The binder covers a largely hydrophobic stretch of a mycothiol acetyltransferase from Actinoalloteichus, made up of helices and a long loop, with charged residues around the rim. It has three helices, and the middle one makes most of the contacts.

Target: MVDDHDTLVSSVRKGGPGDVESAVGILTEAFMAEESTRWLFPDDAERQECQQYYYLPLAGQVAADGGLLMVEDKAASLWMPVTGEGTSGPDFGAVDLPPALAAHTERLTSLLTLLGERHPRGQRYLHVSFMGVRPGDQGRGLGSALLRQGLAEADAAGLGVYLETASAGARALFERHGFQAACEPVRLPDGPDITTLWRPAAR

Starting binder: MPISLREQFEKTLKLFEKRKEKIKSPETFEKLVKLFIKNMIYIYFMRNGASPDDGKEFIELVREYLEKFKEKAKK

Modelled complex:
Amino acid sequence: MVDDHDTLVSSVRKGGPGDVESAVGILTEAFMAEESTRWLFPDDAERQECQQYYYLPLAGQVAADGGLLMVEDKAASLWMPVTGEGTSGPDFGAVDLPPALAAHTERLTSLLTLLGERHPRGQRYLHVSFMGVRPGDQGRGLGSALLRQGLAEADAAGLGVYLETASAGARALFERHGFQAACEPVRLPDGPDITTLWRPAAR
Amino acid sequence: MPISLREQFEKTLKLFEKRKEKIKSPETFEKLVKLFIKNMIYIYFMRNGASPDDGKEFIELVREYLEKFKEKAKK
């Protein structure tokens, strides 16, 4: 019997622009049951469609920059470099959005505002924005393989890594890999708590 | 990276443009473009720690795109 763990770790690859739609599909399936995504989009049909546009701009940008890590068409993670310089995070009130745009996505605006407030300041780092495995391929170490590869790259670059998660199981995995509580969790009204985690640079 | 902010913005928007023919109703289109644009704004500010001048340019690009969207939606 081939050891699926070792085989799958060795097959982590960088996706390019041609892999963006596959990565969005993987993340959409992986996050259908995820609590914060259910909070954003409570209706199943709406969630299936809308979450794709949540991932799409980031997936496209990190695919161009080498931040899209994949295992076949089964698992994907998005790793975004962040400068940490200046005041980060949008003040959506200060950016003068057209009123129609501001009025129709209140949960998304609230979520993005709260997430932006928690991001580290004063240093460069990698943000793991999304990491997901298709439900039929879960439990085979694919998430761990993506994480180990991305952390090895962060270590080689001398960068800390930041992420948020609403999953207790994912939190345990991250903590086993050296992540620790970063700051106050995000407390979504009528939604889950989202834990913030930080892994210091290896140097 | 030598590409301009406008080039970066337009490159990302092409991802949405490739999908818009699949969107079945004007109401759904309006919701989806708003989700996409808000996430573009978030990513831009988080990634770059925007300067005041870069922030103004980015928001003007968003306004230009939304005006084109309004003109097409009237059709």

Structures and outcomes here are all computed, with the effect of each change inferred from a modelled interface rather than measured. Each round mutates the parent, meaning the best binder so far, and is compared with it.

## Round 1

If the binder takes on tyrosine in place of Arg19, phenylalanine in place of Met40 and tryptophan in place of Ile43, its predicted engagement is severely impaired. In helix 1, position 19 gives up a salt bridge to target Glu21 and a hydrogen bond to Gln52. The new helix 2 rings reach further, Phe40 to target Gln61 and Trp43 to Met80, His127 and Phe130, but extra contact does not rescue the combination.

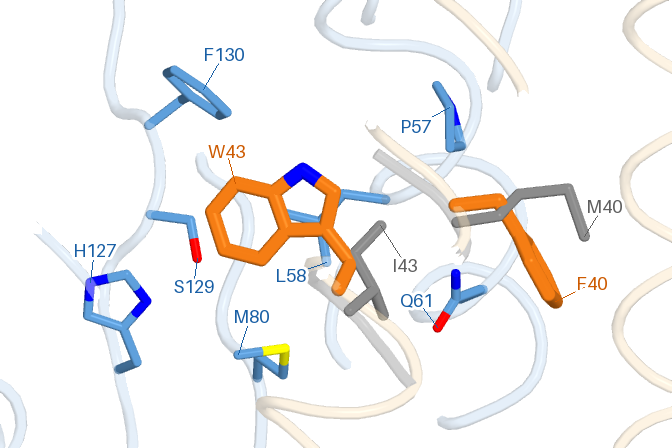
Tryptophan in place of Ile43 and phenylalanine in place of Met40 near target Pro57, Leu58 and Met80, with old side chains gray, new ones orange and target residues blue. Throughout, dashed lines are the polar contacts of just the one model drawn; a bond that most other predictions lack is treated as absent in the text.

## Round 2

Tyrosine in place of Ile59 and glycine in place of Leu66 bring a large predicted affinity loss. These helix 3 positions originally rest on target Val95, Pro98 and Leu101. The variant cannot be placed reliably, so any explanation is tentative, but glycine removes a hydrophobic side chain and tends to destabilize helices.

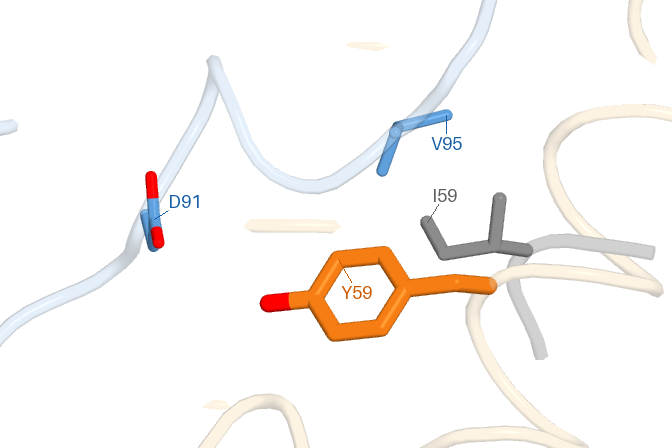
Tyrosine in place of Ile59, with target Asp91 and Val95.

## Round 3

Introduced together, alanine in place of Arg19, leucine in place of Lys38 and leucine in place of Met46 badly compromise predicted affinity. Ala19 cannot pair with target Glu21. In helix 2, Leu38 trades lysine's hydrogen bonds for added packing on target Phe92 and Leu97, while Leu46 lies against Met80 and His119. The lost salt bridge is a plausible cause, though not isolated.

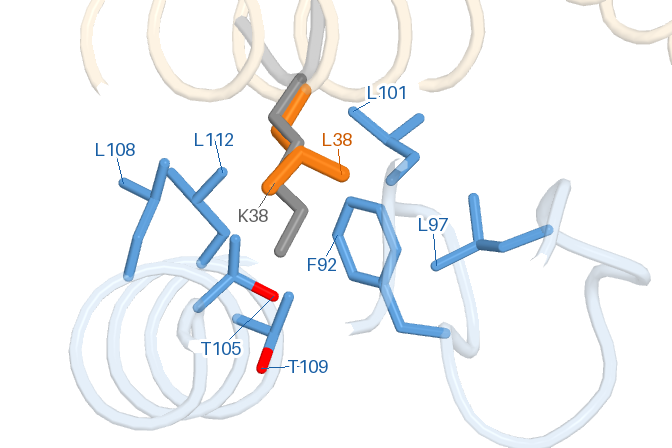
Leucine in place of Lys38, among target Phe92, Leu97, Leu101 and Leu108.

## Round 4

What alanine in place of Lys31, arginine in place of Lys34 and phenylalanine in place of Met46 do to modelled binding is reduce it sharply. In the parent, these helix 2 residues supply a salt bridge to target Glu46, a hydrogen bond to the Ala100 backbone and packing on His119. Alanine cannot make that bridge, but the new pose is too uncertain to apportion blame.

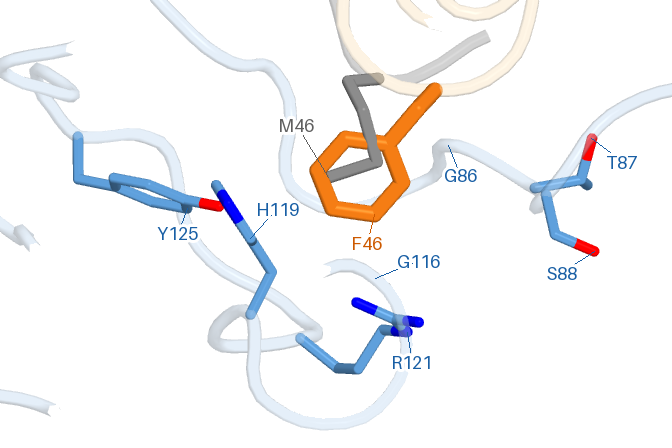
Phenylalanine in place of Met46, near target Ser88, Gly116 and His119.

## Round 5

Owing to leucine in place of Lys38, leucine in place of Met46 and methionine in place of Arg47, the modelled complex strengthens. Leu38 sits among target Leu97, Leu101 and Leu108, which plausibly suit it better than a charged lysine. Leu46 packs on target Met80, Val82, Pro90 and His119. Met47 gives up the salt bridge to target Asp65 and lies against Gln61 and Met80.

Both leucines appear in round 3, so that loss probably reflects removing Arg19, keeping Arg47, or both. This variant becomes the parent.

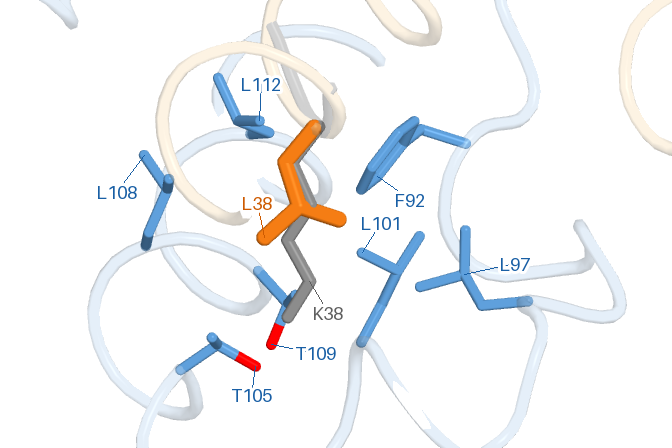
Leucine in place of Lys38, with target Leu97, Leu101, Thr105 and Leu108.

## Round 6

With arginine in place of Gln8, tyrosine in place of Leu32 and glycine in place of Asn48, engagement will likely be impaired. Tyr32, in helix 2, covers the same target residues as leucine: Glu49, Cys50 and Tyr53. Arg8 and Gly48 only graze the target. Meanwhile binder Tyr42 loses target Phe92, hinting at a shift in packing.

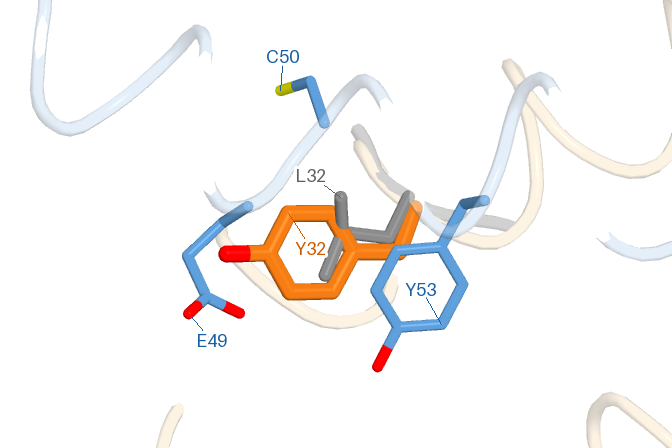
Tyrosine in place of Leu32, against target Glu49, Cys50 and Tyr53.

## Round 7

Tyrosine in place of Leu32 plus glycine in place of Asn48 gives a predicted affinity loss, so the previous drop does not require Arg8. Tyr32 now misses target Cys50. Gly48 has no lasting target contact and may loosen the end of helix 2.

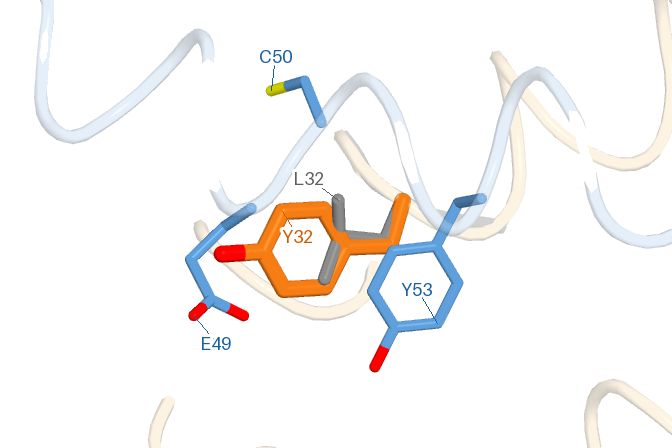
Tyrosine in place of Leu32, beside target Glu49, Cys50 and Tyr53.

## Round 8

Introduced together, tyrosine in place of Leu32 and methionine in place of Asn39 leave predicted affinity about the same. Tyr32 keeps leucine's partners. Met39, midway along helix 2, retains target Tyr54 and adds Leu112. The mutations could each be neutral or could cancel, and the parent stays.

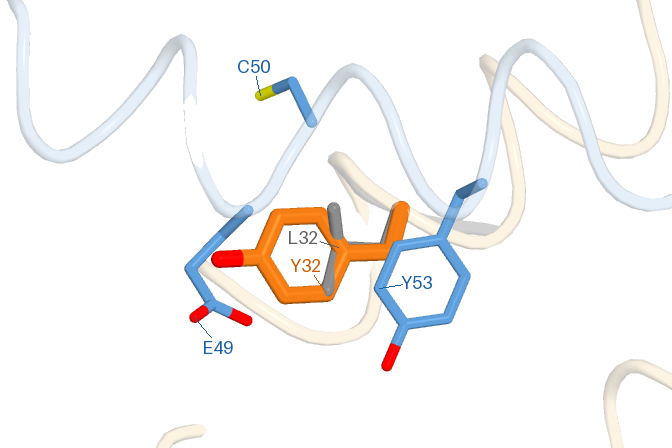
Tyrosine in place of Leu32, shown with target Glu49, Cys50 and Tyr53.

## Round 9

Alanine in place of Arg19, glycine in place of Asn48 and leucine in place of Lys70 greatly reduce modelled binding. Ala19 still touches target Tyr53 but loses the polar links to Glu21 and Gln52, and the other two make only glancing contact. Every variant lacking Arg19 has fallen steeply, suggesting that it anchors this edge.

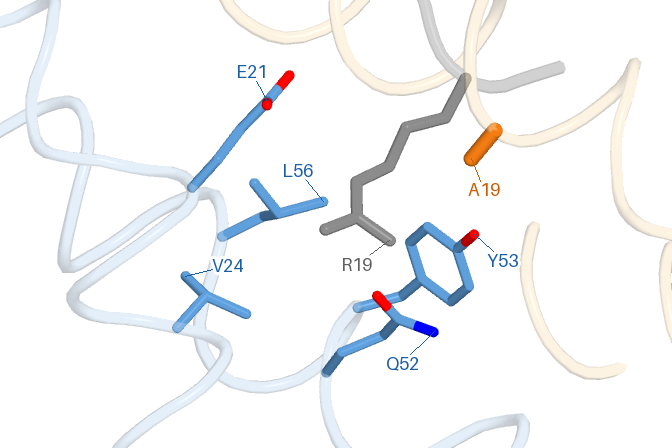
Alanine in place of Arg19, facing target Glu21, Gln52 and Tyr53.

## Round 10

With alanine in place of Lys20, tyrosine in place of Leu32 and leucine in place of Met40, the modelled complex holds about as well as before. Ala20 brushes target Tyr53, and Tyr32 again finds no new partner. Leu40 settles on target Pro57 while binder Thr12 leaves it, possibly an even trade. None is carried forward.

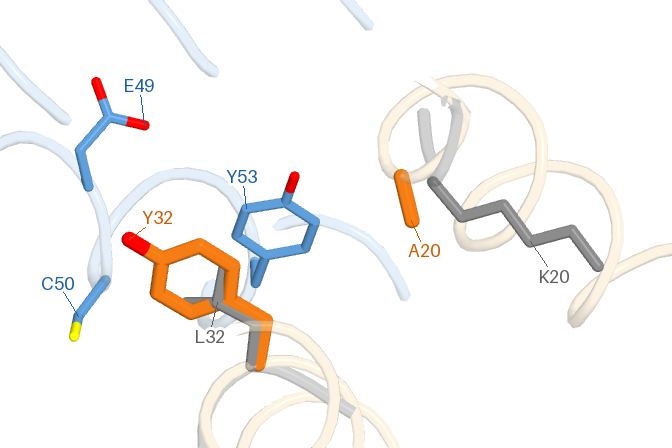
Tyrosine in place of Leu32 and alanine in place of Lys20, near target Glu49, Cys50 and Tyr53.

## Round 11

If the binder takes on methionine in place of Asn39 and asparagine in place of Gly49, its engagement will likely be enhanced. Met39 extends from target Tyr54 to Pro57 and Leu112, a nonpolar setting suited to its flexible side chain. Asn49, in the loop after helix 2, hydrogen-bonds to the backbone of target Gly84, where glycine only skimmed the target's loop. Neither is tested alone, so they share the credit, and both enter the new parent.

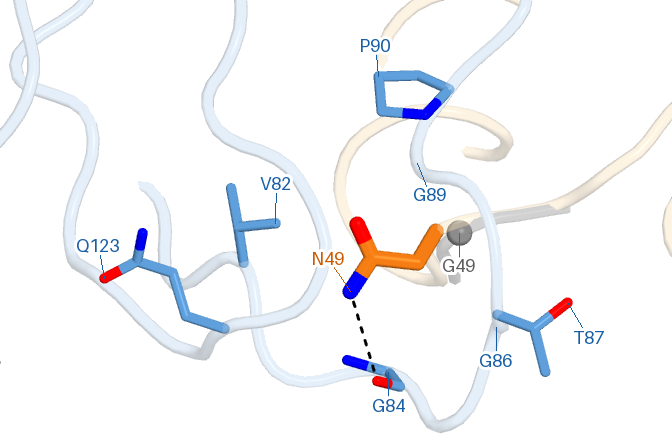
Asparagine in place of Gly49, by target Gly84, Gly86 and Thr87.

## Round 12

Leucine in place of Lys34 and leucine in place of Lys70 yield a predicted affinity loss. Lys34 hydrogen-bonds to the backbone of target Ala100 and Ala103, which leucine's side chain cannot do. Leu34 picks up target Leu97, but binder Ile37 and Leu38 both lose Leu101, so the packing seems merely redistributed. Leu70, in helix 3, hardly reaches the target.

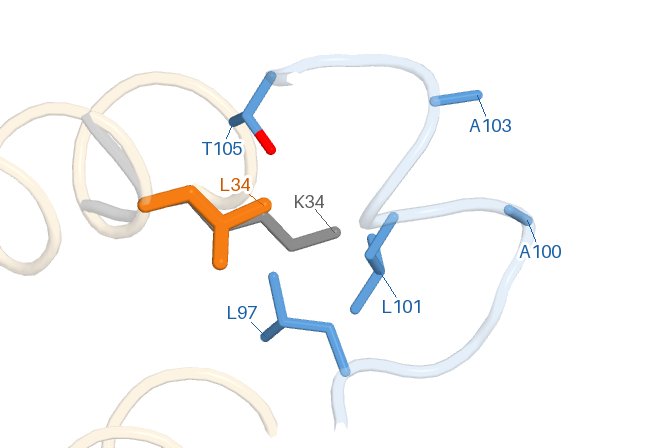
Leucine in place of Lys34, near target Leu97, Ala100, Leu101 and Ala103.

## Round 13

Introduced into this parent, arginine in place of Gln8 and tyrosine in place of Leu32 compromise predicted affinity. Arg8 finds no steady partner and Tyr32 keeps the usual ones. Binder Met39 slips off target Pro57, but the contacts otherwise explain little.

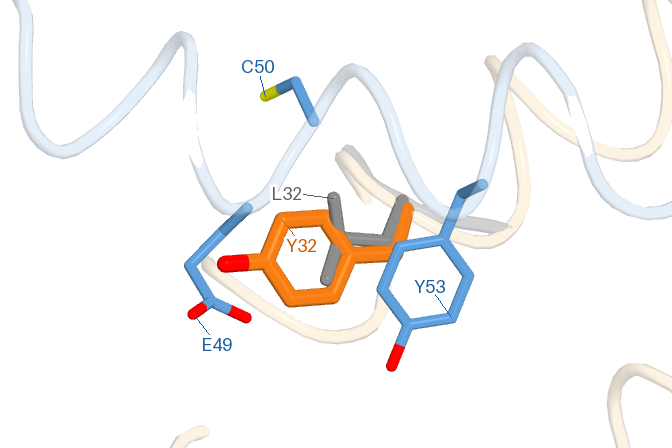
Tyrosine in place of Leu32, next to target Glu49, Cys50 and Tyr53.

## Round 14

What alanine in place of Lys20, valine in place of Ile43 and serine in place of Phe45 do to modelled binding is cut it drastically. Val43 still meets target Pro57 and Leu58, with less bulk. Ser45 touches target Pro90, whereas phenylalanine covered Val95, and binder Arg19 loses its salt bridge. Since Ala20 is tolerated in round 10, the shrunken helix 2 side chains are the likelier cause.

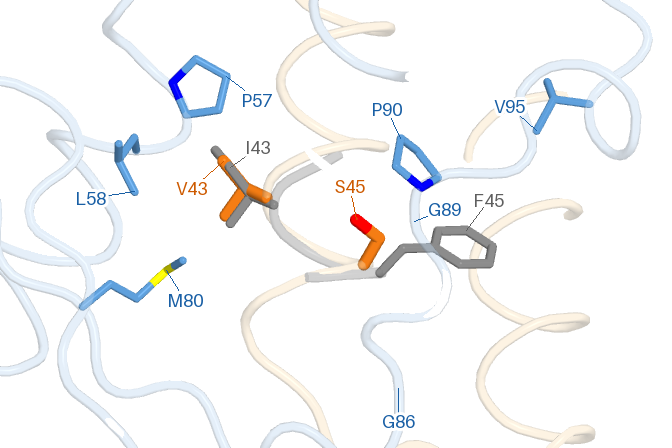
Valine in place of Ile43 and serine in place of Phe45, with target Pro57, Leu58, Pro90 and Val95.

## Round 15

Owing to asparagine in place of Thr12 and valine in place of Leu35, the modelled complex weakens greatly. Position 12 moves from target Pro57 to the backbone of Phe92 and Gly93, and position 35 from target Phe41 and Cys50 to Thr105 and Leu108. Such different partners suggest that the whole binder has been reseated, perhaps because the shorter valine fits the original site poorly.

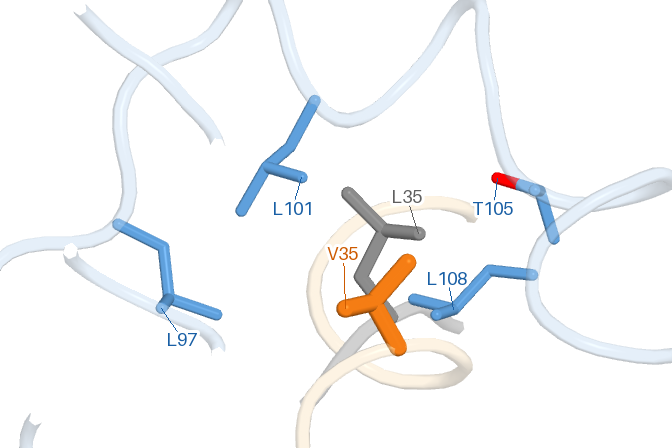
Valine in place of Leu35, with the old binder laid onto the new pose, near target Leu101, Thr105 and Leu108.

## Round 16

With arginine in place of Phe16 and valine in place of Ile59, engagement will likely be much impaired. Arg16 still lies on target Tyr53 but replaces an aromatic partner with a charged one. Val59 only just reaches target Val95 and Pro98, where isoleucine packed. Both flanking helices probably lose grip.

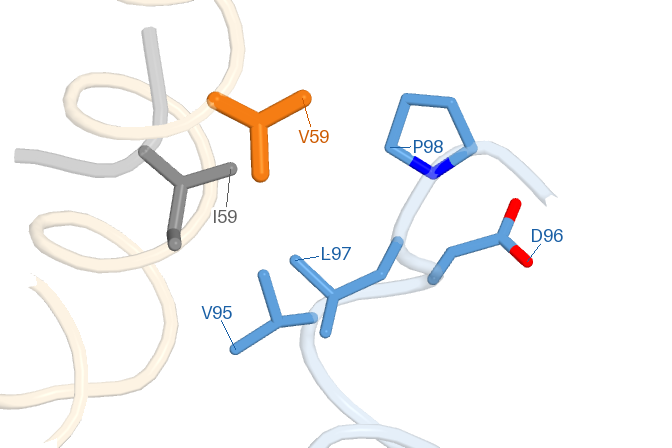
Valine in place of Ile59, alongside target Val95, Leu97 and Pro98.

## Round 17

Glutamine in place of Phe36, leucine in place of Met47 and serine in place of Pro52 produce a steep predicted affinity loss. Gln36 keeps target Pro57 but loses Leu56. Leu47 lacks methionine's contact with target Pro81 and its backbone hydrogen bonds to Thr83 and Gly84. Ser52, in helix 3, lets go of target Ala94. Any of these could contribute.

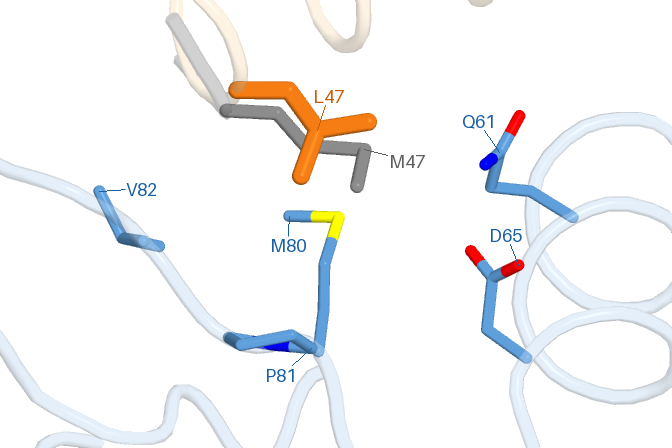
Leucine in place of Met47, with target Gln61, Met80 and Pro81.

## Round 18

Introduced together, histidine in place of Lys31, leucine in place of Lys34 and serine in place of Asn48 lower predicted affinity. His31 exchanges the salt bridge to target Glu46 for packing on His104. Leu34 again forfeits the hydrogen bonds to the target backbone, and Ser48 loses one to Gly86. The new packing apparently cannot repay these polar links.

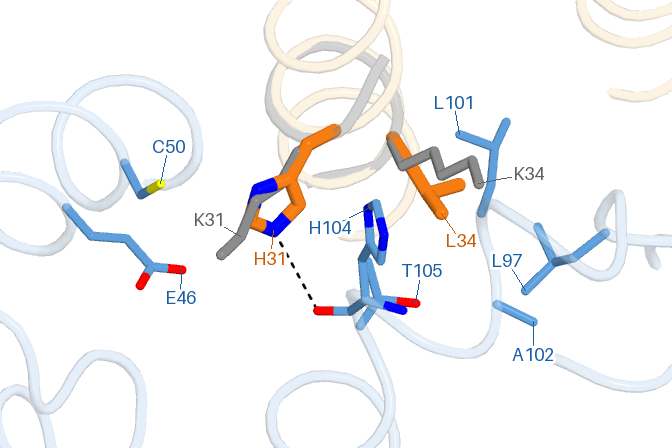
Leucine in place of Lys34 and histidine in place of Lys31, near target Glu46, Leu101 and His104.

## What the target wants

The best design comes from round 11 and carries Leu38, Met39, Leu46, Met47 and Asn49. It is predicted to bind far better than the start, with a confidently modelled interface.

Final binder: MPISLREQFEKTLKLFEKRKEKIKSPETFEKLVKLFILMMIYIYFLMNNASPDDGKEFIELVREYLEKFKEKAKK

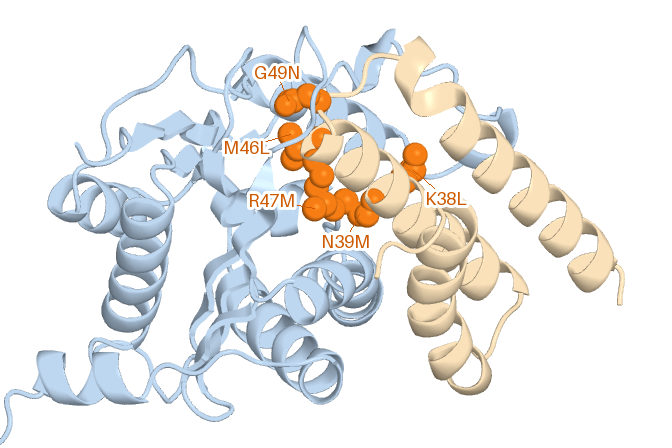
The whole final complex, with the target pale blue, the binder pale orange and side chains that differ from the start as orange spheres.

Mutations always came in groups, so individual preferences are inferences. The predictions favor a hydrophobic face on binder helix 2: leucine at 38 for the target's leucine cluster, methionine at 39 for target Tyr54 and Leu112, and leucine at 46 and methionine at 47 around target Met80. They also favor retaining binder Phe16, Leu35, Phe36, Ile43, Phe45, Ile59 and Leu66.

At the rim, they favor polar partners: binder Arg19 and Lys31 for target Glu21 and Glu46, and binder Lys34, Asn48 and Asn49 for the target's loop backbone. They argue against removing these links, shrinking the hydrophobic side chains or putting glycine into the helices. Bulk alone shows no benefit either, since no variant with tyrosine at 32 or a new ring at 40, 43, 46 or 59 is predicted to beat its parent.